Mutating a minibinder against a Halieaceae TIGR03757 family protein

The target, a TIGR03757 family integrating conjugative element protein from Halieaceae: MSPGAYVMRSALFFLLYIHTLAAQAAEGTVWVFTADRLPPLQHVDQADRLFVLDHADNALRRLSFPHPGSEAAARDKALLIIQSPRGQAAIARMRQSAEATTVAWMHGIEKLPAILVDEQYVVYGVFDVAAAVDQIARYRDAR

The starting design, an 80-residue minibinder: MYYILYIIVYMFKELFDGASEEEKEAYIKLFSKILDAIDDDDDEEVKKELRKLLESYPPNEDPETLIQKLLDIIKNHYKR

Computed backbone of the complex, before any changes:
Amino acid sequence: MSPGAYVMRSALFFLLYIHTLAAQAAEGTVWVFTADRLPPLQHVDQADRLFVLDHADNALRRLSFPHPGSEAAARDKALLIIQSPRGQAAIARMRQSAEATTVAWMHGIEKLPAILVDEQYVVYGVFDVAAAVDQIARYRDAR
Amino acid sequence: MYYILYIIVYMFKELFDGASEEEKEAYIKLFSKILDAIDDDDDEEVKKELRKLLESYPPNEDPETLIQKLLDIIKNHYKR
């Protein structure tokens, strides 16, 4: 005589099951997408991954030196700079920027900054990682 | 100017080494953006030639051939 009670109990069990699956699938991951040209984000230490899309733009500023005047000297000095720790750090920044661009594209990131939780929930334009994570948690709880 | 262009091409060479085809495409776009960002009035013609070569890069071309062509463009303009 209580089909409504059975349906409500089944719906509650189903909602608990979905909640458990979502938590297990993503393990509470927090990925942050930003740019060096943007204001600093707060509580970035809560991010599991940080993607800085324009990181390469600053790499050249670290390498700008007066050139030596002759073609042979310029070519030789460029090779020394590339092989130096500063040159290798600039190359690493370029690799990181290319990775950030690719990951953002793969996950449909449309604007910066973006905070992506569990590879599923995104908040744009929030500069406090803790606030964005809390906002997403409240959204998920209020379903 | 020429010395910064050599730096950029050598960086590009090292990035291309071992890169996947998707990574190579990303690096070509990055290189083009870097060329546009260089604020040096002396050699817009050099930057245009470098960009033209990058835009025409065929998928089958040996990456080391591309790098050598880029270096040759810089060298030829330096002699002027």

The site was a largely helical, hydrophobic surface formed by target L60, L63, F65, A78, I81, I82, I91 and M94, with charged D57, E71 and R75 nearby. Binder helix 1 supplied most of the starting contacts, helped by helix 2 and the C-terminal end. Each round mutated the running best, initially the starting design. All structures and outcomes here were computed from predicted interfaces, and none was measured.

1. Y3F changed a helix 1 tyrosine that lay against target F65, P66, P68, A74, K77 and I81. The variant was predicted to bind the target about the same, so the starting design stayed. F3 traded target P66 for A78 and kept the rest, suggesting that the hydroxyl added little here.

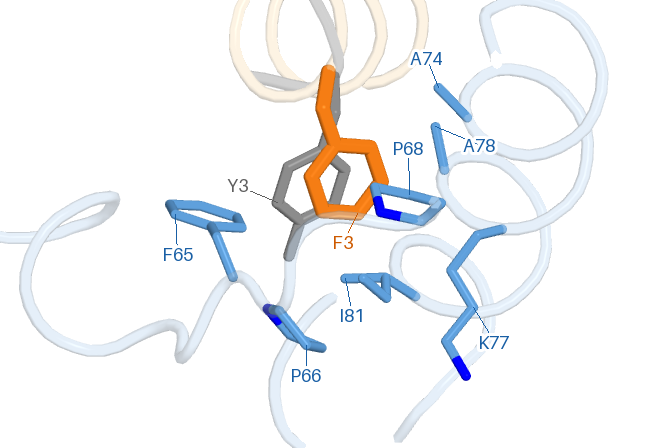
Y3F beside target F65, P68, A74 and I81, with the old side chain gray, the new one orange and target residues blue. Each close-up shows one of several predicted models, with close polar atoms joined by dashes; some don't hold up in repeat predictions, and the text doesn't count them.

2. M1N/Y3F/M11F combined that swap with changes at M1, which grazed target H67, and at helix 1's M11, nestled among target L63, I82, A90, I91 and M94. Predicted affinity declined from the running best. N1 still grazed H67, F11 added target L60 and G87, and binder E14 lost its hydrogen bond to target Q88. Since Y3F alone was neutral, the rigid ring at 11 was a plausible culprit, though it was not isolated.

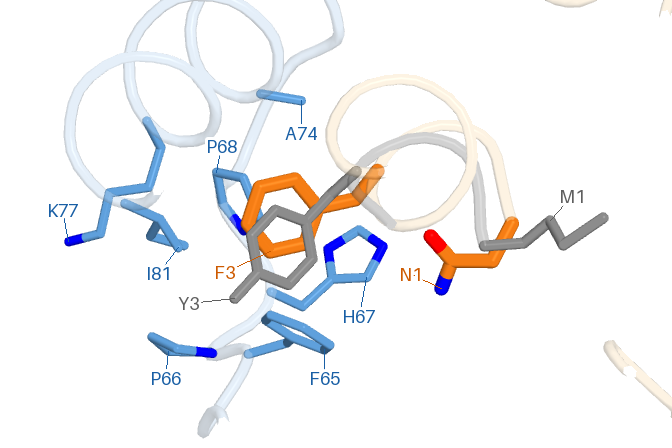
Y3F and M1N near target F65, H67, P68 and K77.

3. L30A shortened a helix 2 leucine that touched target A56 and M94. Following this mutation, the target was expected to be bound less well than by the running best. A30 made no steady contact, presumably because a methyl group could not reach that hydrophobic patch.

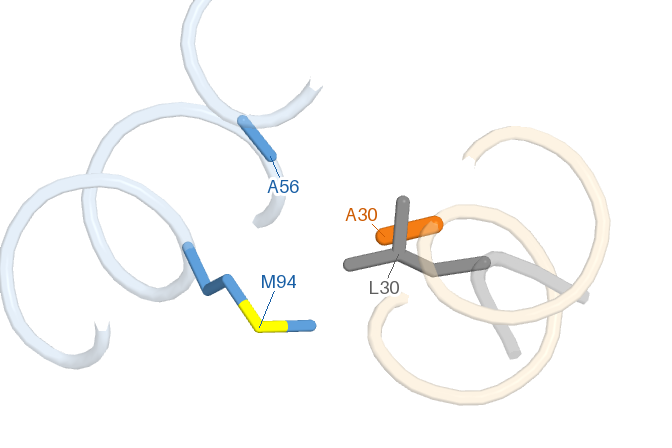
L30A with target A56 and M94.

4. M11A trimmed the methionine that met target L63, I82, A90, I91 and M94. Engineered into the running best, it tightened predicted binding and was carried forward. A11 touched only target L60 and M94, but binder I7 now reached L60, L63 and I82, while binder Y3 let go of K77 and I81. Removing bulk probably let helix 1 settle more comfortably against the target.

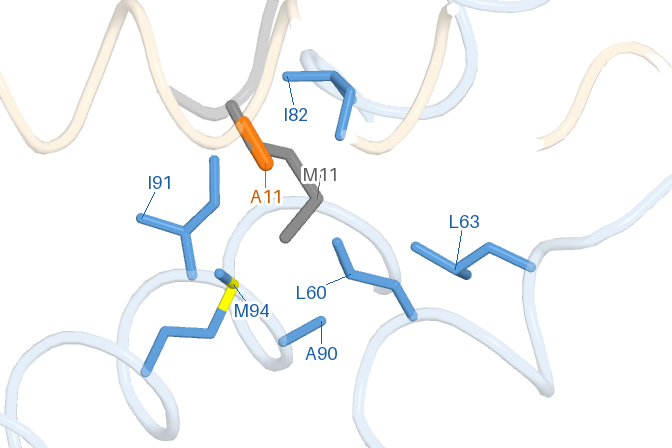
M11A among target L60, L63, I82, I91 and M94.

5. Y3F/I7L/A37M altered helices 1 and 2. Y3 by now touched target F65 and A74 and hydrogen-bonded to H67, I7 contacted L60, L63, F65, A78, I81 and I82, and A37 made a backbone hydrogen bond to R61. With these mutations in place, modelled binding was stronger, and the variant became the running best. F3 spread across target S64, F65, A74, K77, A78 and I81, L7 gained S64 while leaving L60 and F65, and M37 kept the backbone bond and added D57. Better hydrophobic fit seemed likely, but no single mutation could be credited.

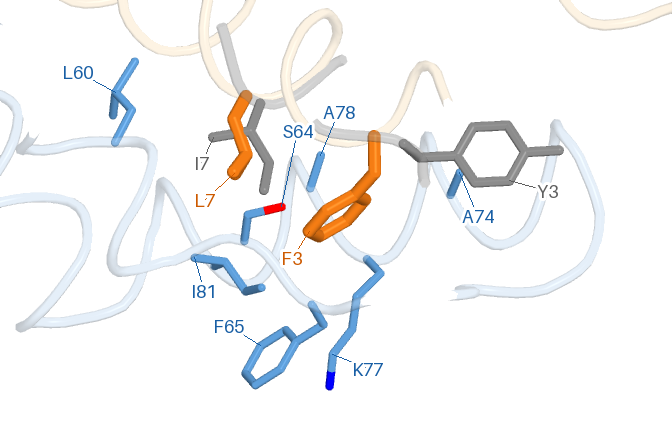
Y3F and I7L with target L60, S64, F65, A78 and I81.

6. Y10L replaced the helix 1 ring lying across target R75, A78, L79 and I82. This variant was predicted to bind the target worse than the running best. L10 kept only A78 and L79, so the longer, flatter tyrosine apparently covered surface that leucine could not.

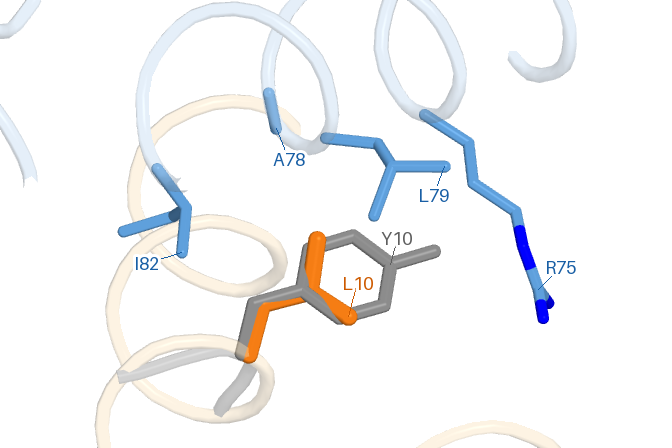
Y10L against target R75, A78, L79 and I82.

7. F3Y/L7I/A11M restored the original helix 1. F3 had occupied the patch around target F65 and K77, L7 had touched L63, S64, A78, I81 and I82, and A11 had met L60 and M94. Computed affinity fell far below the running best. M11 reclaimed target I82, A90 and I91, while I7 retained only A78 and I81. This fitted the idea that bulk at 11 kept position 7 from seating, although the reversions were not separated.

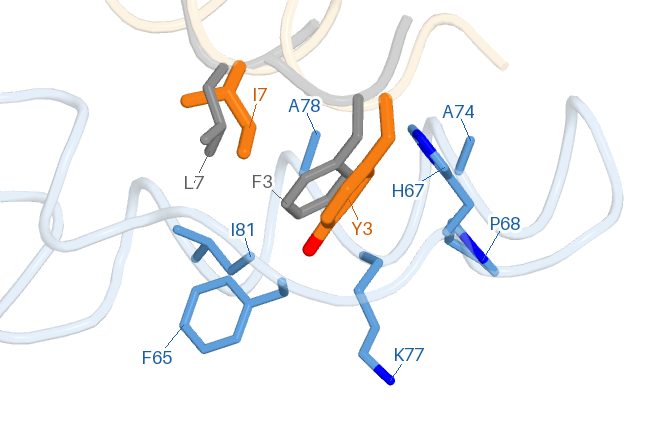
F3Y and L7I near target F65, P68, A78 and I81.

8. E14D/K33F/Y78V changed helix 1's E14, which touched target I91, helix 2's K33, salt-bridged to D57, and the loop residue Y78, resting on E71. Afterwards, the target was expected to be bound far worse than by the running best. D14 gained a hydrogen bond to target Q88, V78 still touched E71, and F33 met L53 and T101. Losing the salt bridge may have outweighed these gains.

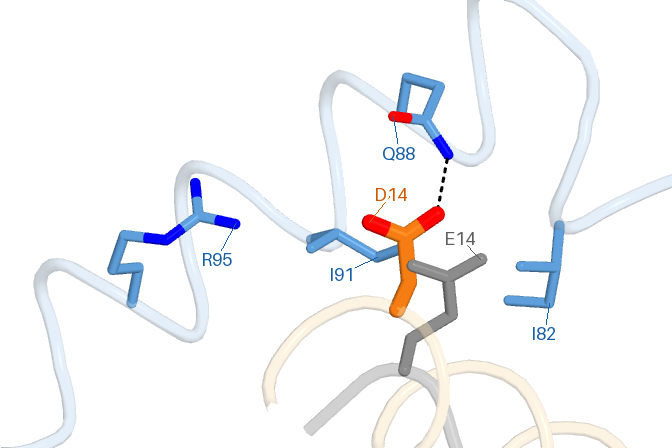
E14D with target I82, Q88, I91 and R95.

9. L7G/L15N/A26L involved L7, seated among target L63, S64, A78, I81 and I82, its helix 1 partner L15, against I91, M94 and R95, and helix 2's A26, which skimmed A98 and T102. Built into the running best, these mutations greatly loosened predicted binding. The binder could not be placed reliably, so no new contacts could be read. Removing two interface leucines, and putting flexible glycine into a helix, probably undermined the main binding surface.

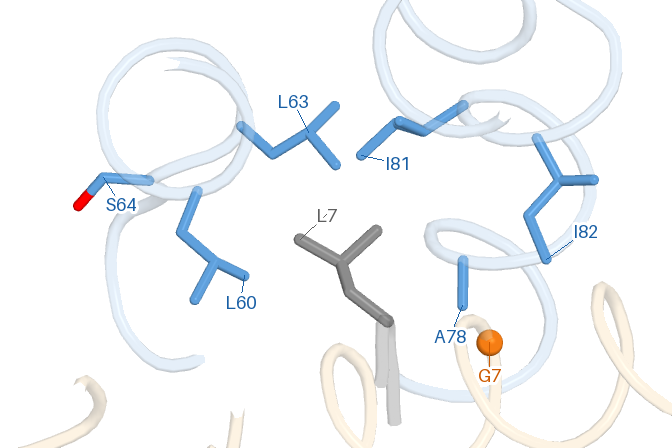
L7G with target L63, S64, A78, I81 and I82.

10. A11M/E14R/K75E changed A11, next to target L60 and M94, E14, on I91, and helix 4's K75, on E71. With this set in place, modelled binding was weaker than for the running best. M11 added target I82 and I91, R14 stayed on I91, and E75 formed a salt bridge with target R75. Bulk at 11 was again a suspect, and the new charge pair did not rescue the combination.

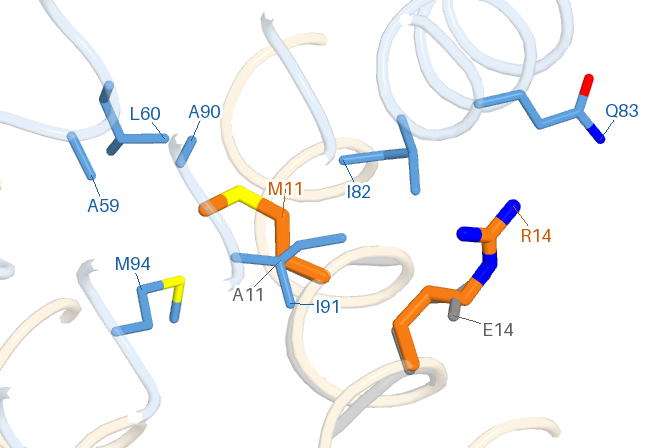
A11M and E14R near target L60, I82, I91 and M94.

11. Y6R/Y10N/K75R replaced helix 1's Y6, which hydrogen-bonded to target E71 and lay along A74 and R75, together with Y10, spanning R75, A78, L79 and I82, and K75, on E71. The variant was predicted to bind the target far worse, and no trustworthy bound arrangement emerged. Loss of both aromatic faces was a likely reason, perhaps compounded by an added positive charge near target R75.

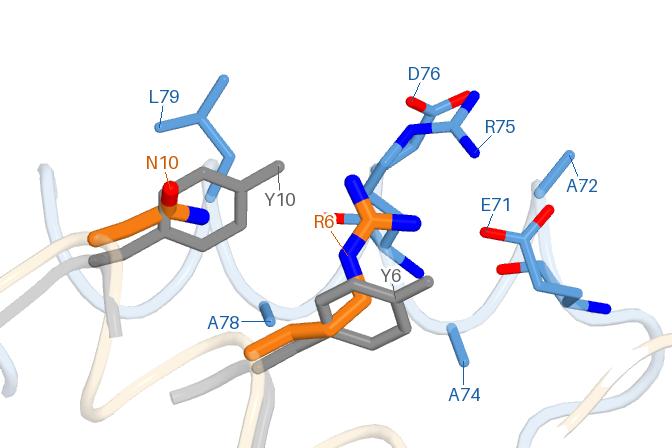
Y10N and Y6R, overlaid on the earlier design's pose, with target E71, A74, R75 and L79.

12. I34L/E44K/R80N changed helix 2's I34, which only brushed target A56 and M94, plus helix 3's E44 and the terminal R80, neither in steady contact. Predicted affinity improved over the running best, and all three were carried forward. L34 lightly touched target A56, D57 and M94, K44 stayed out of contact, and N80 grazed G69, S70 and E71. Binder Y78 gained contact with target S70 and a hydrogen bond to the G69 backbone. A better-seated tail may have helped, but the mutated residues' own contacts explained little.

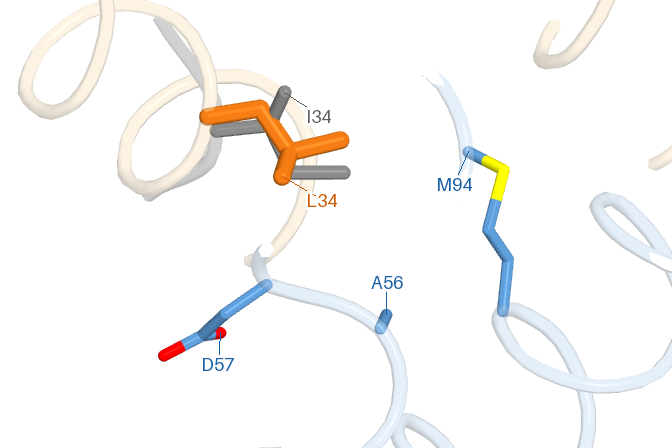
I34L beside target A56, D57 and M94.

13. I4N/Y6W/I8L changed two helix 1 isoleucines touching target L60, and the tyrosine on E71, A74 and R75. Following these mutations, the target was expected to be bound about as well as by the running best, which was retained. N4 merely grazed target S64, L8 kept L60, and W6 preserved the E71 hydrogen bond, while binder F3 lost some packing. Tryptophan, also an aromatic hydrogen-bond donor, seemed able to stand in for tyrosine.

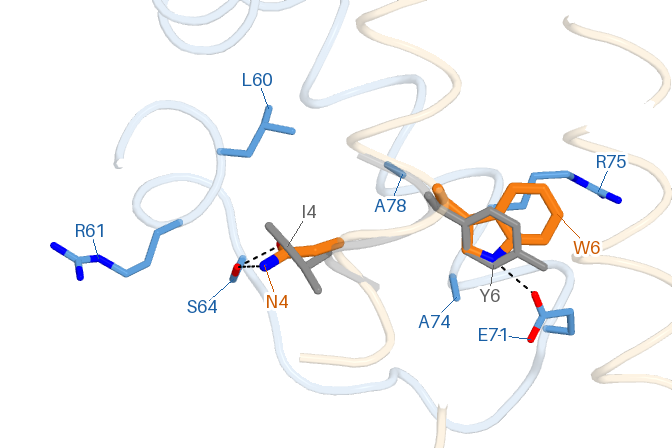
Y6W and I4N with target L60, S64, E71 and R75.

14. Y10L/A11I/Y78F altered Y10, on target R75, A78, L79 and I82, A11, on L60 and M94, and Y78, which bonded to the G69 backbone and touched S70, E71 and A74. Introduced into the running best, the set sharply loosened computed binding. L10 lost target R75, I11 exchanged L60 for I82 and I91, and F78, lacking the hydroxyl, made no steady contact. Y10L had already been unfavorable alone, and the added bulk and released tail probably deepened the loss.

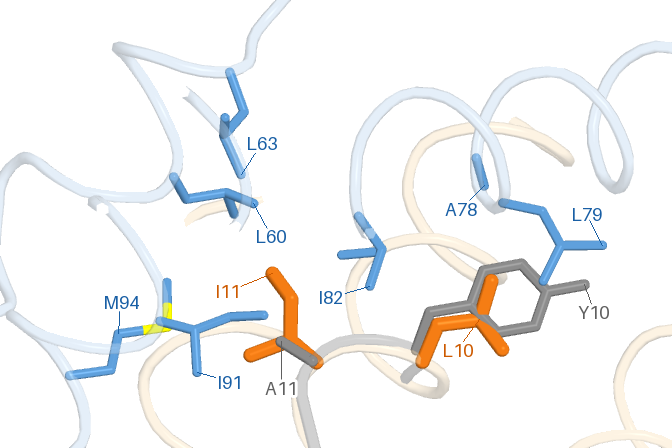
Y10L and A11I among target L60, A78, L79, I82 and M94.

15. L30I exchanged the leucine on target A56 and M94 for its isomer. With it in place, predicted binding was weaker than for the running best. I30 kept A56 but met S97 and A98 instead of M94. Branching closer to the backbone apparently spoiled the fit despite the unchanged size.

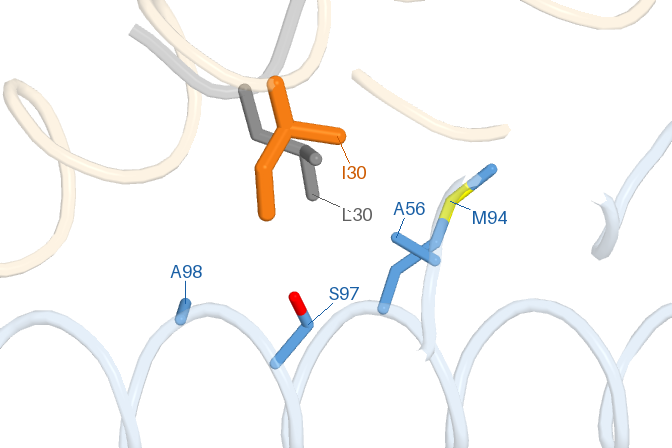
L30I with target A56, M94, S97 and A98.

16. L30F/K33A/L34M changed that same leucine, the lysine paired with target D57, and L34, which brushed A56, D57 and M94. The variant was predicted to bind the target much worse. F30 touched target M94, S97 and A98 but left A56, M34 settled on M94, and A33 had no steady contact. The missing salt bridge and altered packing at 30 could both have contributed.

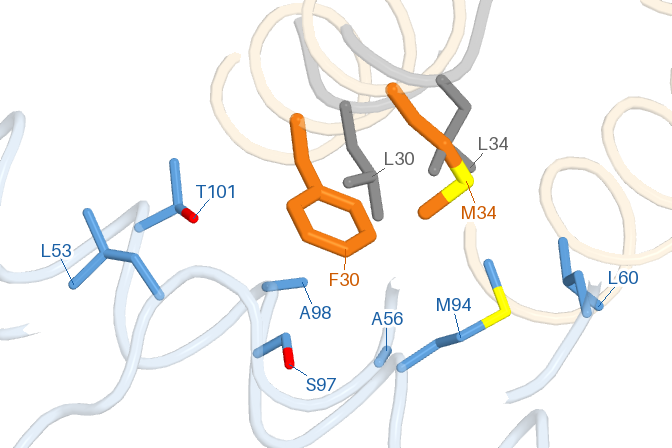
L30F and L34M near target A56, M94, S97 and A98.

17. Y27W enlarged a helix 2 ring lying against target R95 and A98. Computed affinity declined from the running best. W27 kept both partners and added target M94, so the contacts did not explain the decline.

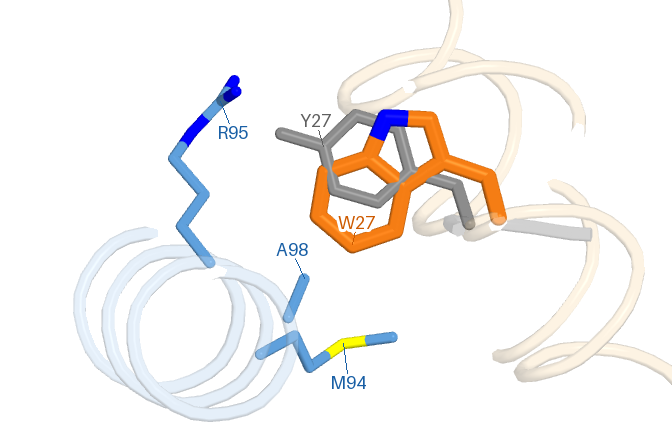
Y27W with target M94, R95 and A98.

The best design overall came from round 12 and carried Y3F/I7L/A37M, M11A and I34L/E44K/R80N. It was predicted to bind far better than the start, with a confidently modelled interface.

Its sequence: MYFILYLIVYAFKELFDGASEEEKEAYIKLFSKLLDMIDDDDDKEVKKELRKLLESYPPNEDPETLIQKLLDIIKNHYKN

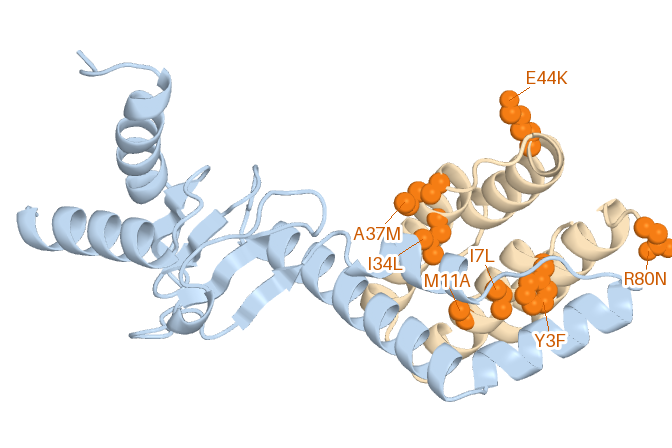
The whole final complex, with the target pale blue, the binder pale orange and side chains that differ from the start as orange spheres.

The predictions favored a binder whose helix 1 laid a well-fitted hydrophobic face along this target. F3 sat by target F65, L7 against L63, I81 and I82, Y10 across R75 and L79, and L15 on I91 and M94. The clearest preferences were a small residue at 11, where alanine alone improved on methionine, and tyrosine over leucine at 10. Position 6 appeared to suit an aromatic side chain able to hydrogen-bond to target E71.

On helix 2, the predictions favored leucine at 30, the only residue tried there that touched both target A56 and M94, and tyrosine over tryptophan at 27. They also seemed to favor binder K33 paired with target D57 and binder Y78 bonded to the target backbone, though that evidence, like the support for F3, L7 and L15, came from combined mutations. The changes to avoid, on these models, were bulk at 11, reshaping position 30, stripping the leucines and rings from helix 1, and removing those polar anchors. A larger side chain that touched more of the target often gave no better predicted binding.